Researcher: The target is a PIN-family toxin component of a Bacteroidota toxin-antitoxin system, and the binder is a nanobody.

Target: MPHPGRLRLVVDTNIISYLLTSSFTSLVNGWRTGRFVVLFSEPQINELLDVLSRPRIRNRVPERIANTFITALRRNATRVETTSIVDVCRDKKDNFLLALAQDGLADLLITGDENLLVVERFGGTIILSPSEFTSAFN

Starting nanobody: EVQLVESGGGLVQAGGSLRLFCAASGFTVSDHAMAWLRQAPGKRREWVALIRRSGSAVYADSVKDRFTISRDNAKNTVSLQMNSLKPEDTAIYFCARSNPYGVDLWGQGTQVTVSS

Backbone model:
């Protein structure tokens, strides 16, 4: 069971650009205020910090938004060591997200990937699109 | 022409029930996630309920256990059964077609007014 009153989320790193260029306020506010625990592996955190430091990305994303997200990664990210081997999907990245969700005891996996969305549920983890998440957690 | 047309709105007393309907034309509802959203006066538009392509549903906490979204594939319609209505449910209700990131087709909306 998840921690009472706080949902544990895995967010597909492929939707990070969507989050950085749109108002995904229910997730971002919940993460900032501690309503949601957002889970990452150490490689994902390192990749995100590296990507967000690149001049090309910094030119496309408002500096305030990028800096806020970097701060949130450093302060609010919950790190999970992924040890499970998952072989449900053909794509290695999809299986890695499921392994992260399993090892992190995630309640939700947020992704735009239809290959993951058709799975709907993996163990105790419900797979939702950003739209579905917003519908549930306005 | 691709469109969504809502019906079934009206005035109802608190504690009452109402059923909204959404007729789709130009596309098949079961090929998409479909949703109801609402906008109360002075408030932002908010998600109410969503039905996945699989037929499973997702609800906002504020309406969970009171509202039911459903789909009739033969009639190409989506409906929203609203029970135990409260004054705070007063809003314009919109039928919507959803992709993973948001709404890509809106209906015109239908007014629901819940009197105390």
């Amino acid at each position: 069971m998840p921690h009472p009153g706080r949902l544990r989320l895995v967010v597909d790193t492929n939707i990070i650009s969507y989050l950085l260029t749109s108002s995904f306020t229910s997730l971002v506010n919940g993460w900032r205020t501690g309503r949601f625990v957002v889970l990452f592996s150490e490689p994902q955190i390192n990749e995100l910090l590296d990507v967000l430091s690149r001049p090309r990305i910094r030119n496309r994303v408002p500096e305030r938004i990028a800096n806020t997200f970097i701060t949130a990664l450093r302060r609010n990210a919950t790190r999970v060591e992924t040890t499970s081997i998952v072989d449900v999907c053909r794509d290695k990245k999809d299986n890695f997200l499921l392994a992260l969700a399993q090892d992190g005891l995630a309640d939700l996996l947020i992704t735009g990937d239809e290959n993951l969305l058709v799975v709907e549920r993996f163990g105790g983890t419900i797979i939702l699109s950003p739209s579905e998440f917003t519908s549930a957690f306005n | 022409e691709v469109q969504l047309v809502e019906s079934g709105g009206g005035l109802v007393q608190a504690g009452g029930s109402l059923r909204l309907f959404c007729a789709a034309s130009g596309f098949t509802v079961s090929d998409h996630a479909m949703a109801w959203l609402r906008q109360a006066p002075g408030k932002r538009r908010e998600w109410v309920a969503l039905i996945r392509r699989s037929g499973s549903a997702v609800y906002a906490d504020s309406v969970k256990d009171r509202f039911t979204i459903s789909r009739d594939n033969a009639k190409n319609t989506v409906s929203l059964q609203m029970n135990s209505l409260k004054p705070e449910d007063t809003a314009i209700y919109f039928c919507a077609r959803s992709n993973p990131y948001g709404v890509d087709l809106w209906g015109q909306g239908t007014q629901v007014t819940v009197s105390s």

How does it sit?

Modeller: All structures and binding effects here are computed predictions, not measurements. Numbering is sequential along each chain, not by an antibody scheme. CDR3 clusters around the target's helical Ser131, with binder Tyr101 reaching target Ile15 and Tyr18. CDR2 meets target Glu120 and Glu132, and framework Trp47 lies against target Ser131, Thr134 and Ser135. This design is the first parent, meaning the best so far.

Researcher: What about V58I/S98R? In CDR2, Val58 rests on target Ser135 and Ala136; in CDR3, Ser98 hydrogen-bonds to target Ser131.

Modeller: The mutant is predicted to bind far more weakly, with no reliable pose. Arginine may crowd the loop, but the two substitutions cannot be separated here.

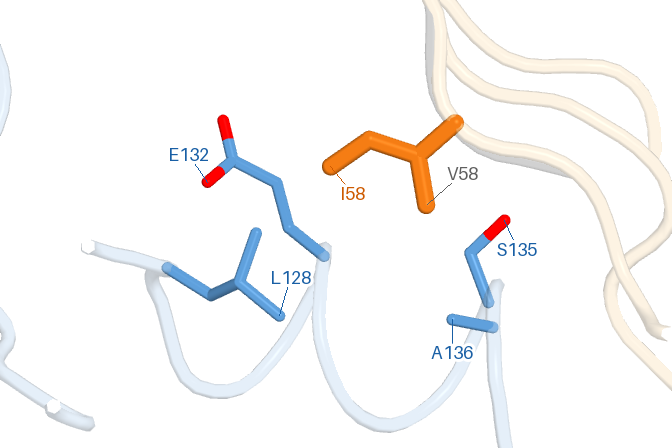
V58I overlaid on the parent's pose near target Glu132, Ser135 and Ala136, with the old side chain gray, the new orange and target residues blue. These views use one predicted model apiece and draw its polar contacts as dashes; a bond that most other predictions lack is treated as absent in the text.

Researcher: And R52K/Y101S? Arg52 in CDR2 forms salt bridges with target Glu120 and Glu132 and hydrogen-bonds to the Ile127 backbone. Tyr101 touches target Ile15, Tyr18, Gly112 and Pro130.

Modeller: Predicted affinity decreases sharply, and the placement becomes uncertain. Lysine keeps the charge but offers fewer hydrogen bonds, while serine lacks the ring. Either loss could matter.

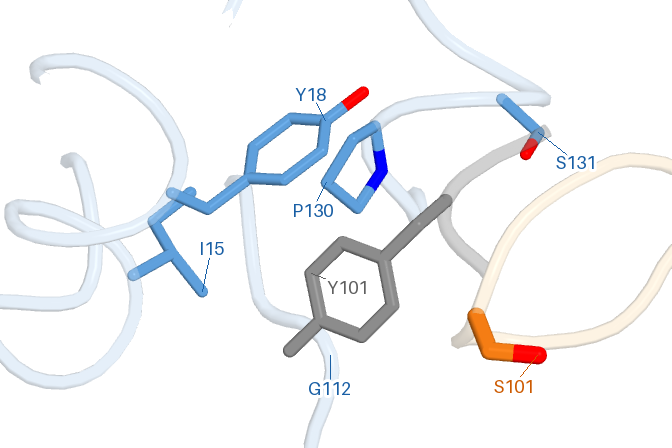
Y101S overlaid on the parent's pose near target Ile15, Tyr18 and Pro130.

Researcher: S98T/P100F alters Ser98, beside target Ser131, and CDR3's Pro100, which touches target Leu117 and bonds to Ser131 through its backbone.

Modeller: That is predicted to be very damaging, leaving no dependable pose. Proline may hold the loop in shape, though threonine could also contribute.

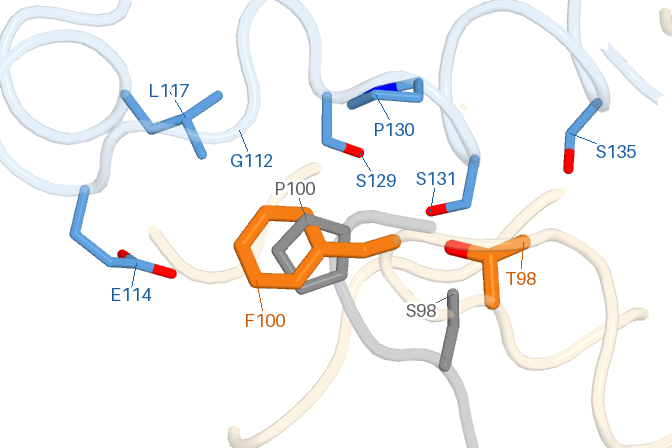
P100F and S98T near target Leu117 and Ser131.

Researcher: What does P100L do alone, at that same contact with target Leu117?

Modeller: It is expected to be a much weaker binder, without a settled position. Leucine is also hydrophobic, so proline's compact shape or backbone restraint is probably what counts.

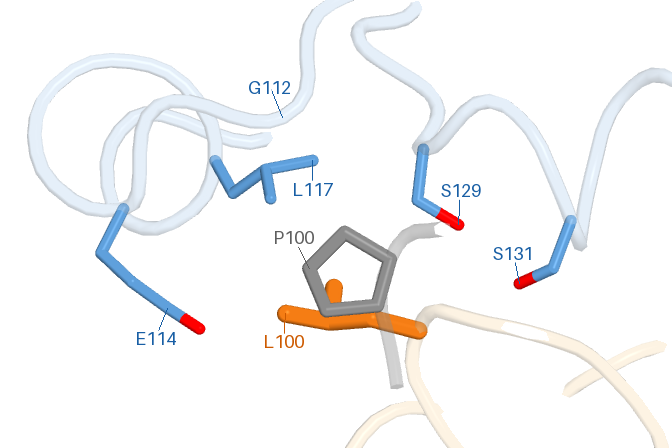
P100L near target Gly112, Leu117 and Ser131.

Researcher: S98D/Y101V replaces the serine bonded to target Ser131 and the ring against target Ile15 and Tyr18.

Modeller: The pair is predicted to impair binding severely, and no clear pose emerges. Valine may underfill the ring's space, or aspartate may be unwelcome near target Glu132.

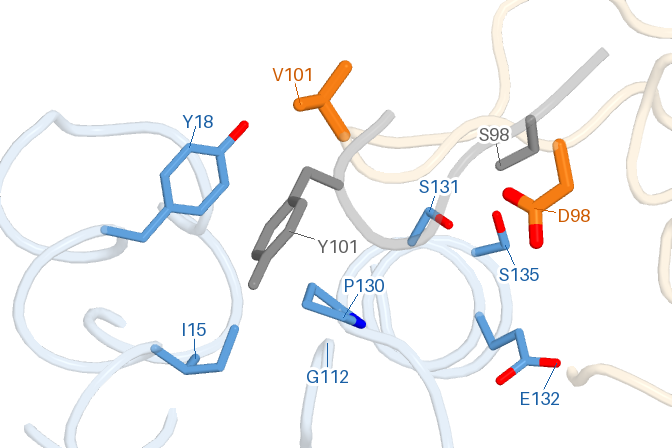
Y101V and S98D near target Tyr18, Ser131 and Glu132.

Researcher: How about Y101T/G102S? Besides the ring's contacts, both residues make backbone hydrogen bonds to target Ser131.

Modeller: Predicted affinity decreases steeply, with no trustworthy arrangement. Losing the ring is a plausible cause, but the loop may also need glycine's conformational freedom.

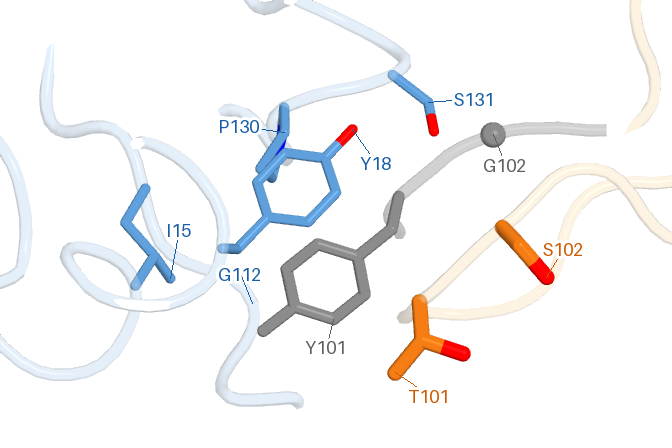
Y101T and G102S overlaid on the parent's pose near target Tyr18, Pro130 and Ser131.

Researcher: Y59G removes a CDR2 ring that only grazes target Ser135 and Ala136.

Modeller: It is predicted to be tolerated, without gain, so the parent stays. Glycine is equally peripheral, suggesting that this side chain contributes little to the interface.

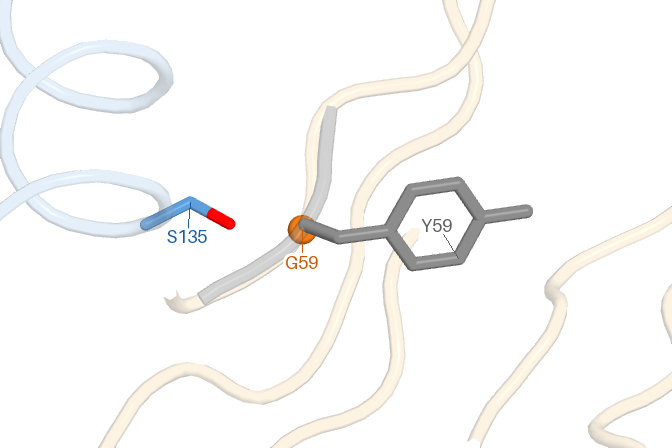
Y59G near target Ser135.

Researcher: And L50E/N99D? Leu50 in CDR2 leans on target Glu132, and the backbone of Asn99 in CDR3 bonds to target Ser131.

Modeller: This mutant is predicted to bind much more weakly and cannot be placed with confidence. Added negative charge may repel the target's glutamates, though neither substitution is isolated.

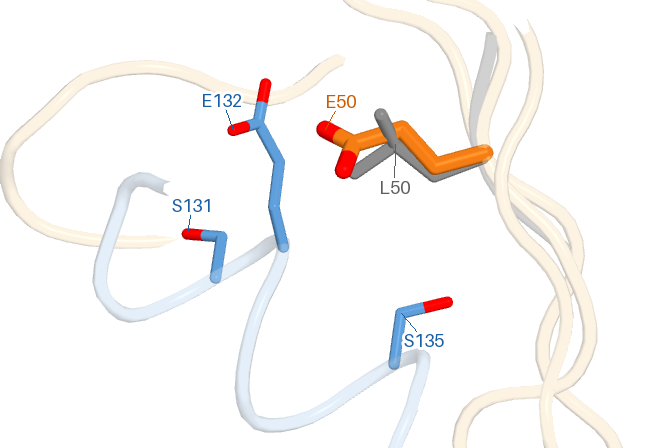
L50E overlaid on the parent's pose near target Ser131, Glu132 and Ser135.

Researcher: S54R changes a CDR2 serine that hydrogen-bonds to target Glu120.

Modeller: Predicted affinity is about unchanged, and the parent stays. Arginine lies against Glu120 and bonds to the target's Val118 backbone, apparently trading one interaction for another without a salt bridge.

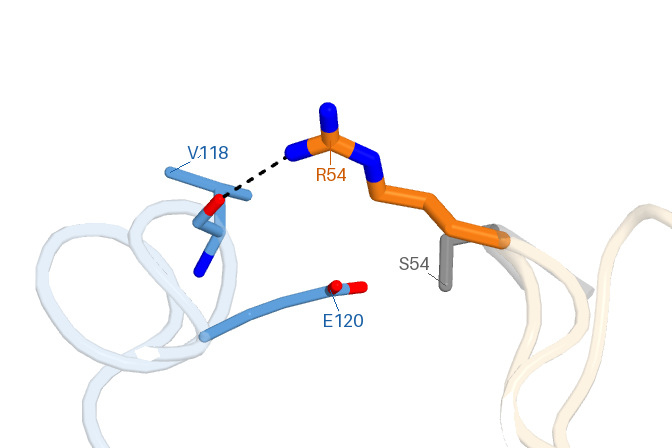
S54R near target Val118 and Glu120.

Researcher: L50Y/N99S involves the leucine on target Glu132 and the asparagine whose backbone meets target Ser131.

Modeller: A far weaker binder is expected, with no credible pose. Tyrosine may be too bulky there, or asparagine may help organize CDR3.

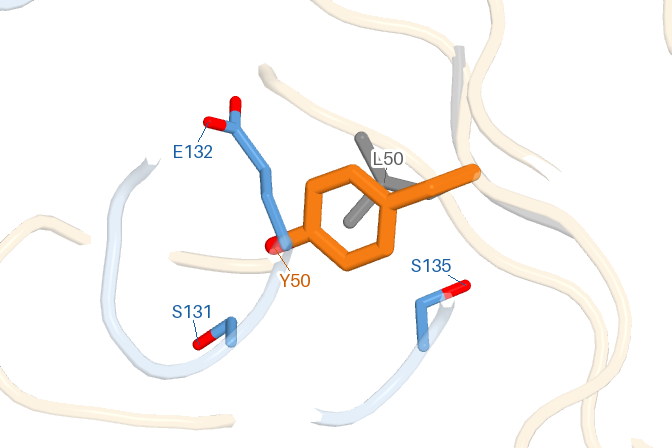
L50Y overlaid on the parent's pose near target Ser131, Glu132 and Ser135.

Researcher: What about A33R/S54R? Ala33 in CDR1 has no consistent target contact, and Ser54 bonds to target Glu120.

Modeller: This is predicted to improve binding, and it becomes the parent. Arg33 forms salt bridges with target Glu114 and Glu132, while Arg54 engages target Val118 and Glu120. Since S54R alone was neutral, the gain probably comes from Arg33 reaching that acidic pair.

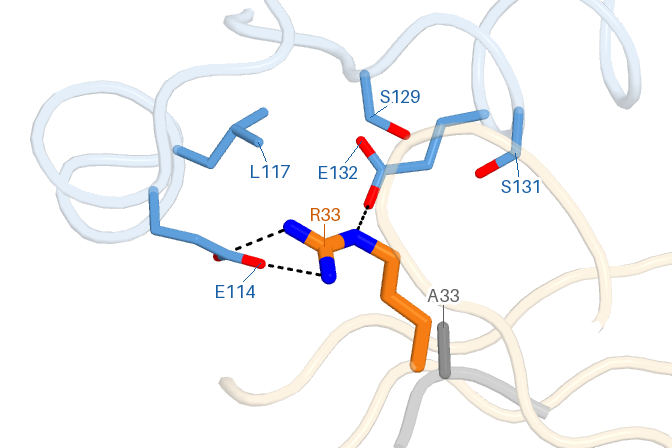
A33R near target Glu114 and Glu132.

Researcher: On this parent, what does V58I do by itself, where valine touches target Ser135 and Ala136?

Modeller: The mutant is predicted to bind more tightly and is carried forward. Isoleucine keeps both contacts and adds target Glu132, probably filling space along the helix with its extra carbon. That points to S98R as the trouble in the earlier pairing, although the parent differed.

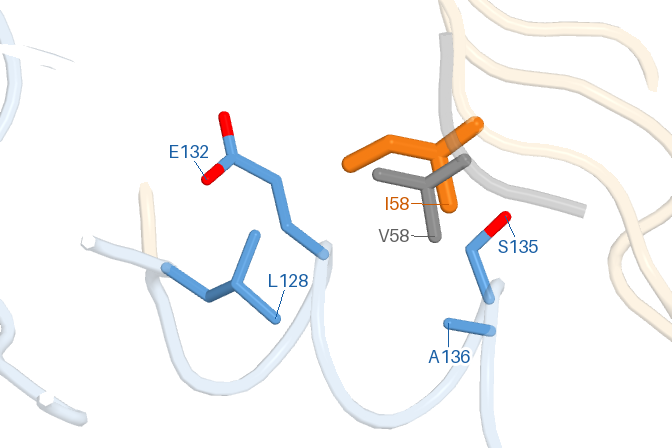
V58I near target Glu132, Ser135 and Ala136.

Researcher: Y59F drops the hydroxyl from the tyrosine skimming target Ser135 and Ala136.

Modeller: Predicted binding is essentially the same, so it is not kept. Phenylalanine makes equally marginal contact, consistent with the glycine result.

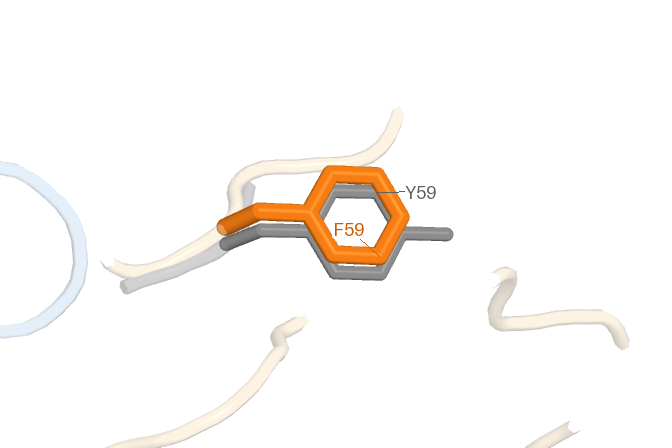
Y59F, with no target residue close enough to draw.

Researcher: And Y101P? The tyrosine still touches target Ile15, Tyr18, Gly112 and Pro130, with a backbone bond to Tyr18.

Modeller: It is predicted to be highly damaging, and the pose becomes unreliable. Proline removes the aromatic ring and constrains the backbone. Every smaller replacement here has fared badly, suggesting that the ring matters, though only proline was tried alone.

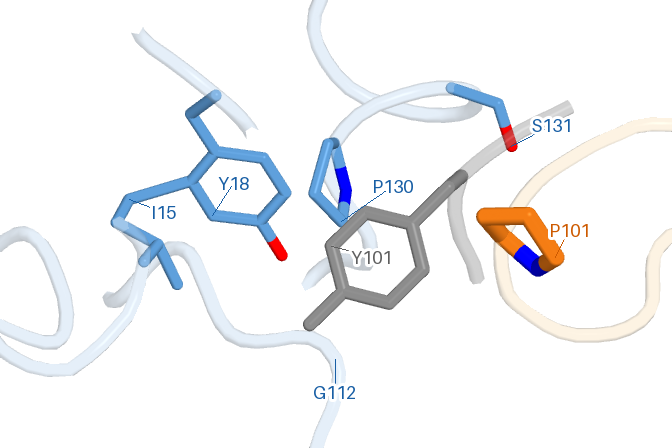
Y101P near target Ile15, Tyr18 and Pro130.

Researcher: S98V replaces the serine that hydrogen-bonds to target Ser131.

Modeller: Predicted affinity increases, making this the parent. Valine only brushes Ser131. Binder Trp47 gains packing on target Asn138 and loses it on Ser131, while binder Ile58 leaves target Ser135. These contacts do not clearly explain the gain, but the serine's hydrogen bond appears dispensable.

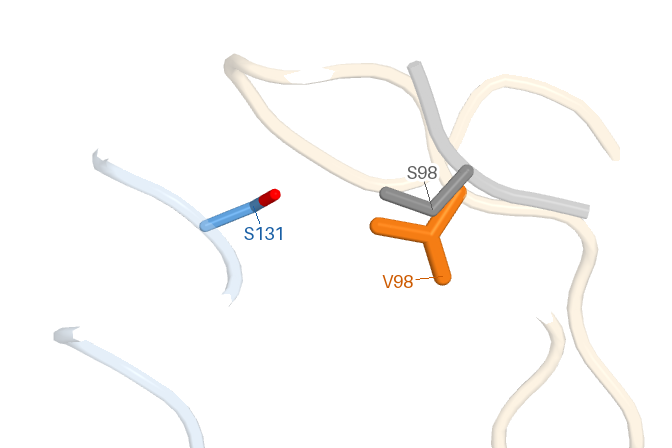
S98V near target Ser131.

Researcher: What about L50H, where leucine now rests on target Glu132 and Ser135?

Modeller: It is predicted to impair binding greatly. Histidine touches target Glu132 and hydrogen-bonds to Ser131, but neighboring contacts shift. Binder Trp47 loses target Asn138, and binder Arg33 stops packing on Glu132. New contacts, including Arg33 with target Leu117, seemingly fail to compensate. Like the glutamate and tyrosine mutants, this suggests that the site prefers an aliphatic side chain.

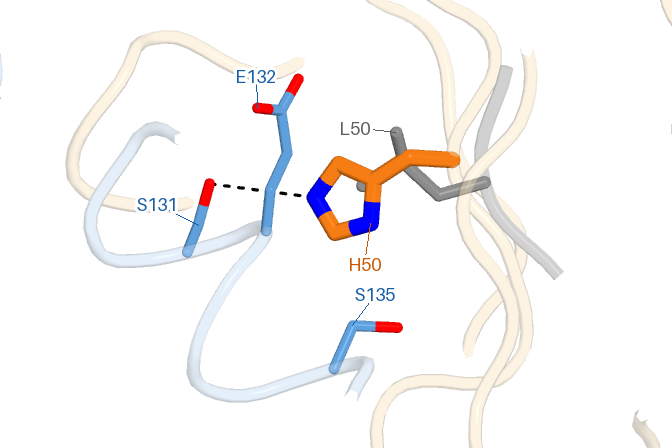
L50H near target Ser131, Glu132 and Ser135.

Researcher: Which design is best overall?

Modeller: A33R/S54R/V58I/S98V is expected to be a much stronger binder than the start, and its interface is confidently predicted.

Final nanobody: EVQLVESGGGLVQAGGSLRLFCAASGFTVSDHRMAWLRQAPGKRREWVALIRRRGSAIYADSVKDRFTISRDNAKNTVSLQMNSLKPEDTAIYFCARVNPYGVDLWGQGTQVTVSS

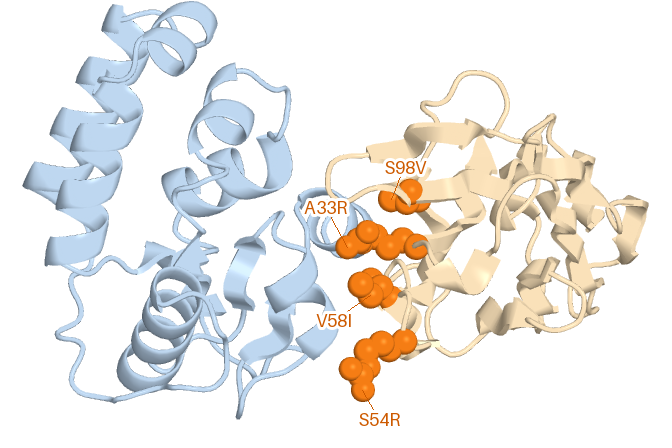
The final complex, with the target pale blue, the binder pale orange and side chains differing from the start as orange spheres.

Researcher: What does this target want from a binder?

Modeller: The predictions favor positive and polar side chains facing its glutamates. Binder Arg33 bridges target Glu114 and Glu132, Arg52 pairs with Glu132, Arg53 pairs with Glu114, and Ser56 hydrogen-bonds to Glu120. Charge alone seems insufficient, since arginine at binder position 54 was neutral by itself.

They also favor hydrophobic packing along the target's Ser131–Ala136 stretch, from binder Trp47, Leu50 and Ile58. In CDR3, they favor keeping Pro100 against target Leu117, Tyr101 against target Ile15 and Tyr18, and the loop's backbone bonds to target Ser131. Valine suits binder position 98, while position 59 is permissive.

They disfavor replacing binder Pro100, shrinking Tyr101 or putting a polar ring at position 50. Acidic additions near target Glu132 and arginine at binder position 98 also look risky, though that evidence comes only from paired substitutions.